The target is PaaB, a phenylacetic acid degradation protein from Bacillaceae: MNKQVEYVLFTRIKRGDDLMEIGSFKAADSELAKIYAEHIYDEEDWVEMQVVPKSEFISVRQPEPLFNKEGVK

The starting binder is an antibody Fv: VH: QVQLQQSGPRLVRPSQTLSLTCAISGDSVSNSVVFESWIRQSPSRGLEWLGRTVFTGEWKNDYAVSVKSRITVNPDTSRNQFTLQLNSVTPEDTALYYCARLVTFFSGGGYIQKYYWGQGTLVTVSS VL: QSALTQPASVSGSPGQSITISCTGTSSDIGKTKYVNWYQQHPDKAPKVLLYEVSKRPSGVSSRFSGSKSGNTASLTISGLQAEDQADYHCSSKASGNTFVFGGGTKLTVL

The two are predicted to dock like this:
């Protein structure tokens, strides 16, 4: 497998609904990501599907770590 | 170039497991989406899609409702093949079984889809 | 019973155009672009003739065209030739990332 990009998938059932994240997956580029979304994640009668590279998200606030990085409790 | 060669038994007794193998030969294409599927054909029901597998960072399977409690499609990348297992067979499972491979890849400025079919394996389920 | 309904047989003369219908529901043909047509000659595996309703793979003649309206997909074969005599099947993506086939149509070229 060559370079892979993680994509996040957003969908909605009705035009009045908000887009909701329903999953993520890896693909080599955005055109292949669209194929994955339509073939594998088209599980409902979605009126809209969007994919975004996860790297395009800009963090505003992150949760505190639950565990010490040196060990797991 | 790509060839799908099927192997497996031609006769299976009722209540046993039908197992078929589809071996893939020929050049692989990098940066592609590949679906590996099983389809069967009988005079009474025509063509019937059974299930498929695809890799997206993990293997995902989808199965036809009619067989979903009895079917498994297993990829075997180390041997470049994939298998069908159909448990608890009855005479109604008698059919010509095909494996198929759909490859979507980039070439010449666009994405190309290629379909490959195995030669077919006639499986009879009887006592 | 097939999930998609096709006529059992159609016929035409060389040079004519014919259309084969494939009727499903709003849960398959009516909601998806993933509708395929297959040509199958005796004792051979099916061959993909059209995918995504109307797209032709490399090597498929432009005499084959496809469309859909509502819950019905159509395959049109123009300029019929003797070699077109075969079985024709449609398929559609359906609920749960599954696929369903029509019952098949036997085309006879007279």

The site centers on the target's helical residues E31, L32, I35, Y36, E38, H39 and I40. It also takes in F25 and K26 on a strand, Q4 and D29 in loops, and an acidic loop running from Y41 to D45. Numbering is sequential along each chain rather than by an antibody scheme. All structures and outcomes here come from computation, not from experiment.

The first candidate makes the heavy-chain replacement N31->R in CDR-H1. The starting design has no reliably modelled pose, so the contacts of N31 are unknown. The replacement is predicted to be binding-neutral. The pose stays uncertain, and the starting sequence remains the working design.

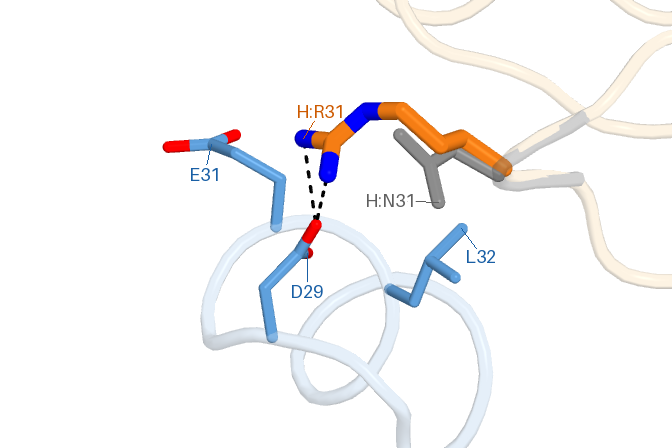
Heavy-chain N31->R near target D29, E31 and L32, with the old binder laid onto the new pose, the old side chain gray, the new one orange and target residues blue. Only one of the repeated predictions is pictured each time, with dashes for its possible hydrogen bonds; the text follows the consensus of the predictions, so the two can differ.

Next door is heavy-chain S32->R, again with no known contacts to start from. This variant's predicted binding is on par with that of the working design. The model still cannot place the antibody, and the serine stays.

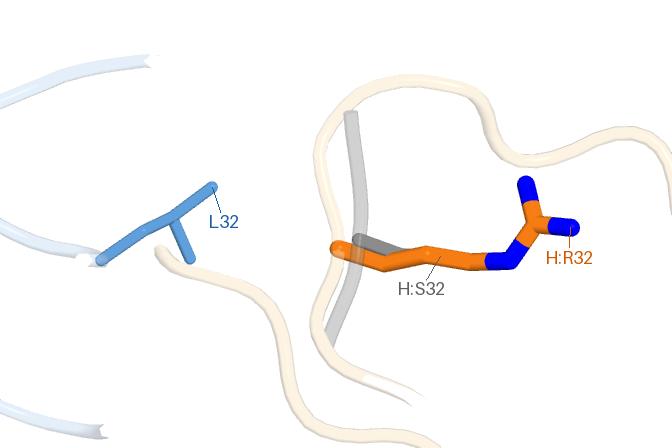
Heavy-chain S32->R beside target L32.

Light-chain Y34->R changes a CDR-L1 tyrosine whose partners are likewise unknown. From what the model says, it likely enhances binding. A credible pose appears, in which the arginine forms a salt bridge with target E38, hydrogen-bonds to that residue's backbone and rests against H39. A positive hydrogen-bond donor probably suits this acidic edge of the helix. R34 joins the working design.

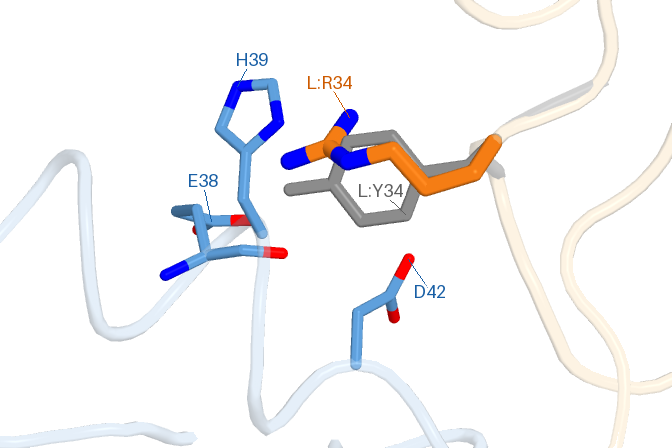
Light-chain Y34->R with target E38, H39 and D42, the old binder overlaid on the new pose.

Light-chain K31->T shortens a CDR-L1 lysine that lies against target E43 and hydrogen-bonds to its backbone. The predicted affinity trails that of the working design. Threonine only grazes E43, E44 and D45, and light-chain K93 and N97 also lose contacts with E43. The acidic loop seems to favor lysine's reach and charge.

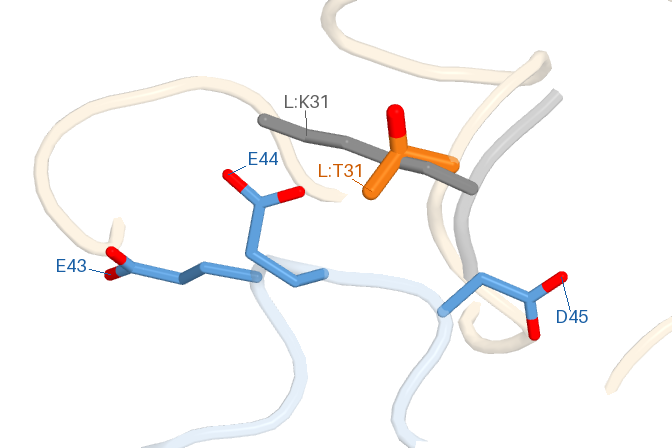
Light-chain K31->T with target E43, E44 and D45.

In CDR-H2, heavy-chain T56->Y replaces a threonine that hydrogen-bonds to the backbone of target K26 and touches Y36. This is a predicted loss for binding. Tyrosine contacts F25 and Y36 and hydrogen-bonds to the latter, but the K26 bond disappears, as do light-chain bonds to target D42. The large ring may shift the whole antibody.

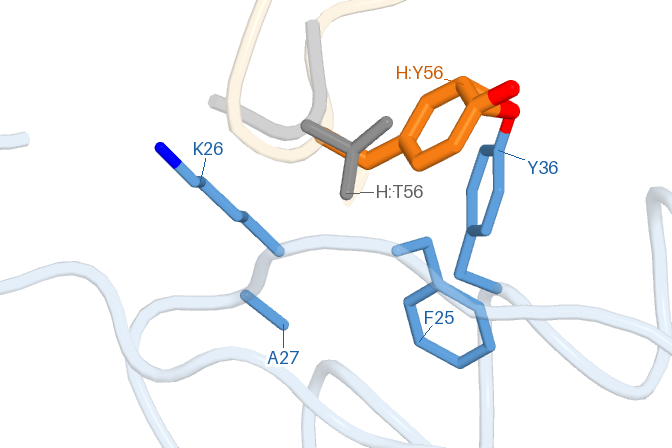
Heavy-chain T56->Y with target F25, K26, A27 and Y36.

Heavy-chain L102->S and Q113->N come together in CDR-H3, where L102 brushes target H39 and Q113 hydrogen-bonds to it. The pair's modelled binding is on par with that of the working design. Serine makes no lasting contact and asparagine hardly reaches H39, which suggests that this hydrogen bond is dispensable. Neither replacement is kept.

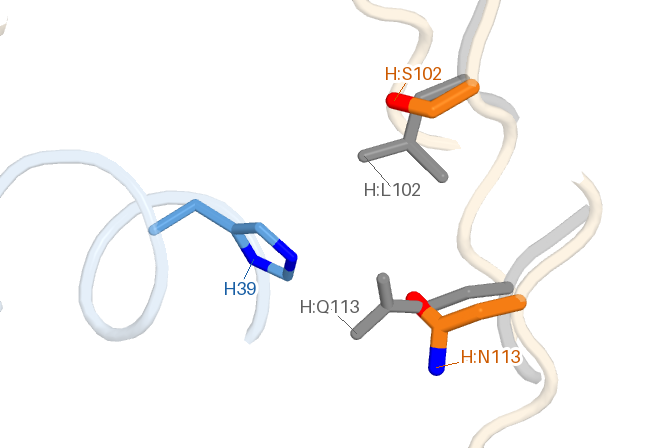
Heavy-chain L102->S and Q113->N around target H39.

Light-chain N97->L alters a CDR-L3 asparagine that touches target I40 and hydrogen-bonds to both the I40 backbone and E43. According to the model, it likely diminishes binding. Leucine touches both residues but makes none of those bonds, and the contacts of light-chain K93 rearrange. A polar group appears to serve better here than a hydrocarbon of similar size.

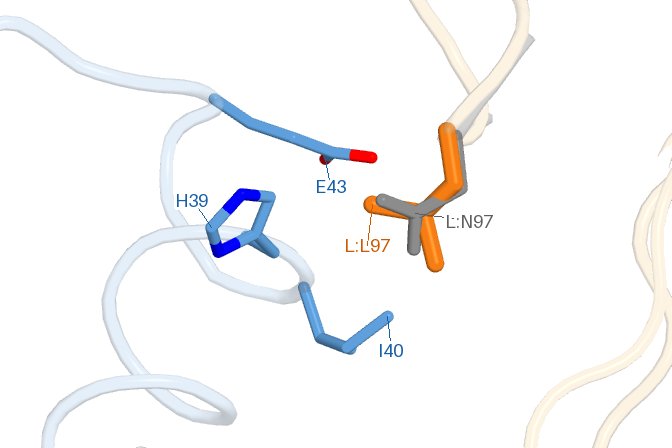
Light-chain N97->L with target H39, I40 and E43.

The next candidate combines heavy-chain S32->L with light-chain R34->N. The serine skims target L32, while the arginine holds E38 and H39. The computed affinity trails that of the working design, and no dependable pose remains. Losing the arginine's contacts is a plausible cause, though the two replacements cannot be separated.

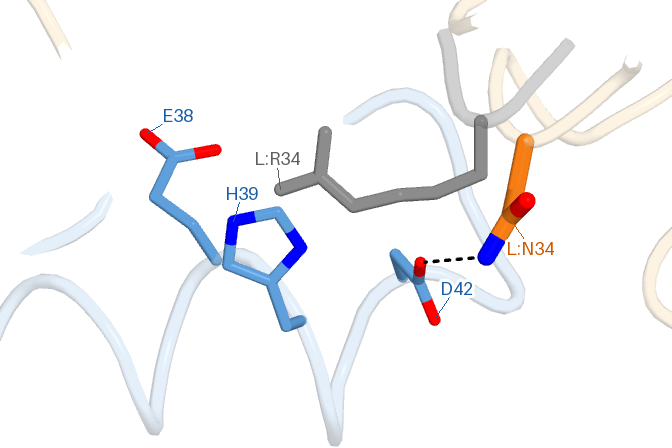
Light-chain R34->N with target E38, H39 and D42.

Heavy-chain T104->V and F106->P change CDR-H3 residues that rest on target I35 and E31, respectively. Together they are a predicted gain for binding. Valine covers I35 and H39, and proline meets E31, L32 and I35. Elsewhere, light-chain K31 gains a salt bridge to target E44, while heavy-chain N31 lets go of D29 and L32. Compact nonpolar side chains probably fit this helix face well, although neither can be credited alone. Both enter the working design.

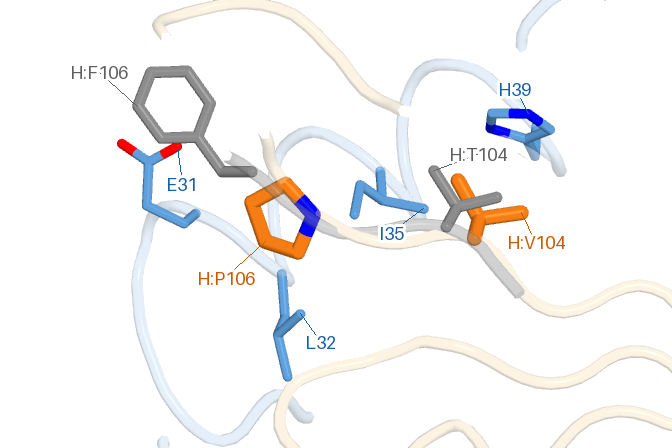
Heavy-chain T104->V and F106->P with target E31, L32, I35 and H39.

Heavy-chain F55->L changes a CDR-H2 residue whose backbone hydrogen-bonds to target Y36. The model suggests that it likely has no effect on binding. Leucine has no persistent contact, while the light chain gains some polar contacts and loses others, perhaps evening things out. F55 stays.

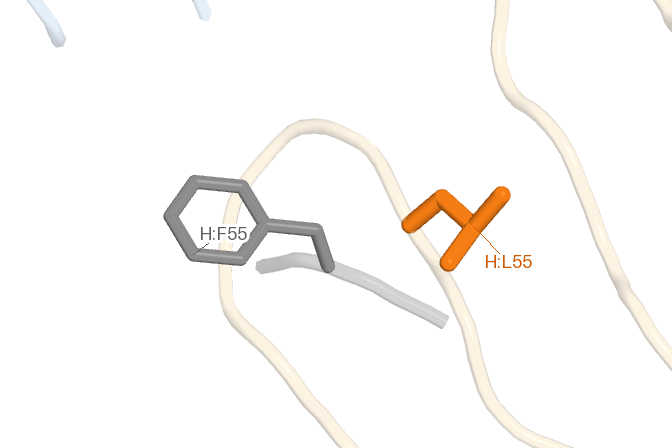
Heavy-chain F55->L, the old binder overlaid on the new pose, with no target residue close enough to draw.

Heavy-chain G57->R puts a long side chain on a CDR-H2 glycine that just reaches target K26. The predicted affinity falls far below that of the working design. Arginine finds no stable partner, and the contacts do not explain so large a drop. The loop may need a backbone shape that glycine adopts more easily.

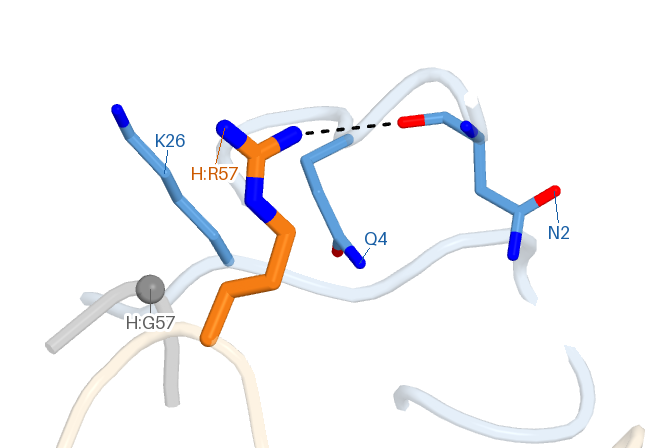
Heavy-chain G57->R with target N2, Q4 and K26.

Heavy-chain T56->A trims the threonine that touches target Y36 and pairs backbone to backbone with K26. It is binding-neutral in the model. Alanine sits against A27 and Y36, and its backbone bonds to A28 instead, so the threonine hydroxyl seems unnecessary. The working design keeps T56.

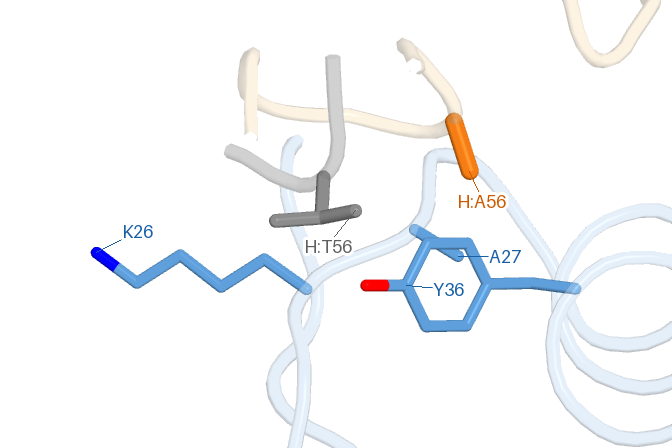
Heavy-chain T56->A with target K26, A27 and Y36, the old binder overlaid on the new pose.

Heavy-chain K60->V replaces a CDR-H2 lysine lying against target I40. This variant's predicted binding is weaker than that of the working design. Valine leaves I40 and only brushes Y36, and the salt bridge from light-chain K31 to target E44 is lost. Valine may simply be too short.

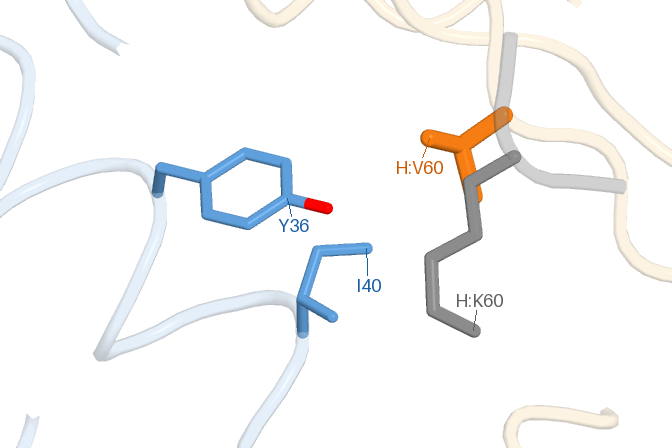
Heavy-chain K60->V with target Y36 and I40.

Heavy-chain S32->F is paired with light-chain R34->N. The serine grazes target L32, while the arginine now bridges to both E38 and D42 and touches H39. From what the model says, the pair likely diminishes binding. Phenylalanine also only grazes L32, and asparagine keeps just a hydrogen bond to D42. This points toward the lost E38 and H39 contacts, without isolating them.

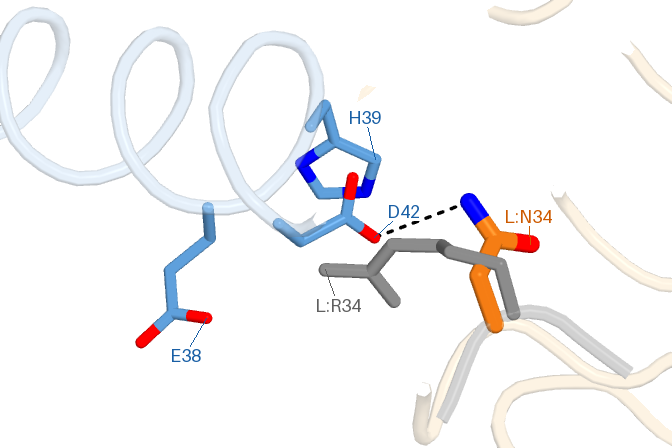
Light-chain R34->N beside target E38, H39 and D42.

Light-chain K31->S and K93->R change two lysines. K31 engages target E43 and E44, while K93, in CDR-L3, touches D42 and hydrogen-bonds to the backbone of H39 and I40. The expected affinity trails that of the working design. Arginine forms a salt bridge with D42 but loses the backbone bonds, serine scarcely reaches D45, and light-chain R34 releases E38. The new charge pair apparently cannot repay these losses, and either replacement could be responsible.

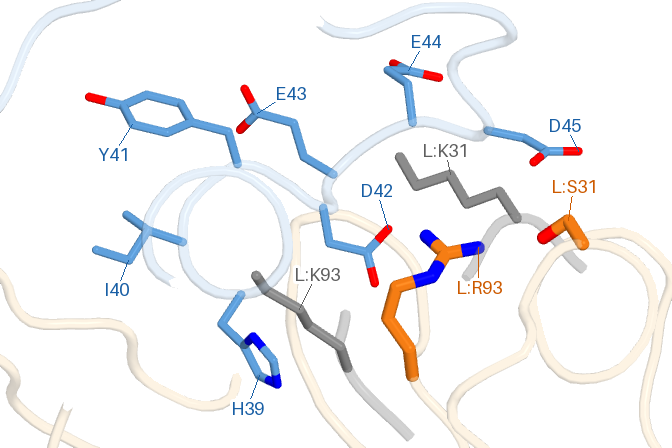
Light-chain K31->S and K93->R with target residues H39 through D45.

Light-chain R34->H exchanges the arginine that engages target E38, H39 and D42. It is predicted to be binding-neutral. Histidine keeps the E38 backbone bond and the H39 contact and hydrogen-bonds to D42, while light-chain K33 picks up a salt bridge to E38. Those contacts may matter more than a full charge at position 34. R34 is retained.

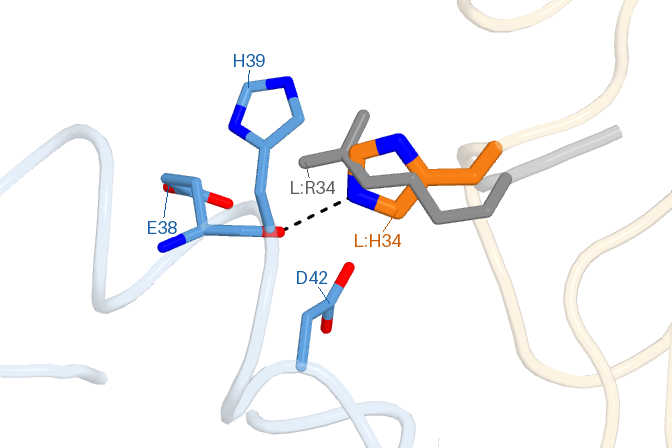
Light-chain R34->H with target E38, H39 and D42.

Heavy-chain T56->N revisits the threonine beside target K26 and Y36. Its modelled binding is on par with that of the working design. Asparagine preserves the K26 backbone pairing and adds a hydrogen bond to Y36, consistent with a position that accepts various small side chains. It is not carried forward.

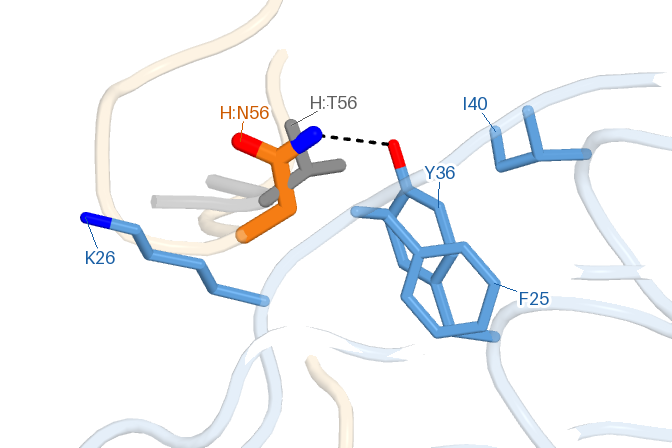
Heavy-chain T56->N with target F25, K26, Y36 and I40.

Heavy-chain V54->W enlarges a CDR-H2 valine in only glancing contact with target Y36 and I40. The model indicates that it likely enhances binding. Tryptophan presses against both, while heavy-chain K60 gives up its I40 contact. The broad ring probably fills space that valine leaves open, and W54 is kept.

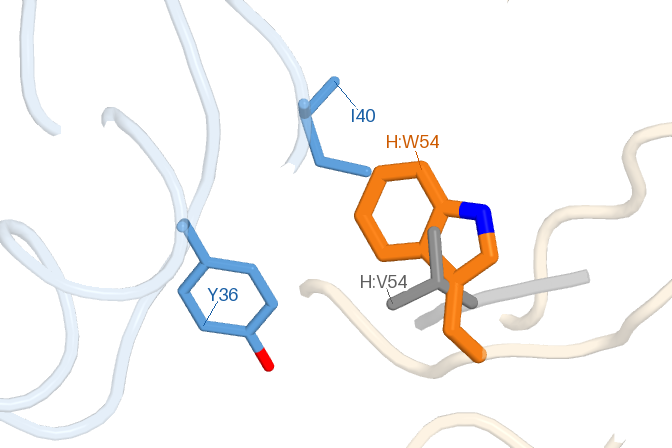
Heavy-chain V54->W with target Y36 and I40.

The best design overall carries light-chain Y34->R and heavy-chain V54->W, T104->V and F106->P: VH: QVQLQQSGPRLVRPSQTLSLTCAISGDSVSNSVVFESWIRQSPSRGLEWLGRTWFTGEWKNDYAVSVKSRITVNPDTSRNQFTLQLNSVTPEDTALYYCARLVVFPSGGGYIQKYYWGQGTLVTVSS VL: QSALTQPASVSGSPGQSITISCTGTSSDIGKTKRVNWYQQHPDKAPKVLLYEVSKRPSGVSSRFSGSKSGNTASLTISGLQAEDQADYHCSSKASGNTFVFGGGTKLTVL

Its predicted binding is far better than that of the start, and its interface is modelled with moderate confidence.

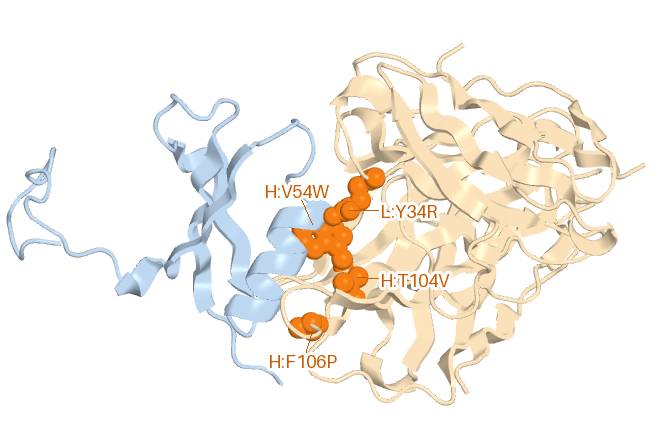
The whole final complex, with the target pale blue, the binder pale orange and side chains that differ from the start as orange spheres.

Against this target, the predictions favor a nonpolar surface over the helix and hydrogen-bond donors beside the acidic loop. The heavy chain supplies the first. V33, F35, Y111 and the compact pair V104 and P106 together cover target L32, I35, Y36, H39 and I40, and a large aromatic at position 54 spans Y36 and I40. The light chain supplies the second, with arginine or histidine at 34 for target E38, H39 and D42, a long positive lysine at 31 for E43, and K93 and a polar N97 where the helix ends.

The predictions disfavor shortening light-chain K31 or making light-chain N97 hydrophobic. On the heavy chain, they argue against valine at 60 and a bulky ring at 56, and most strongly against putting arginine in place of the glycine at 57.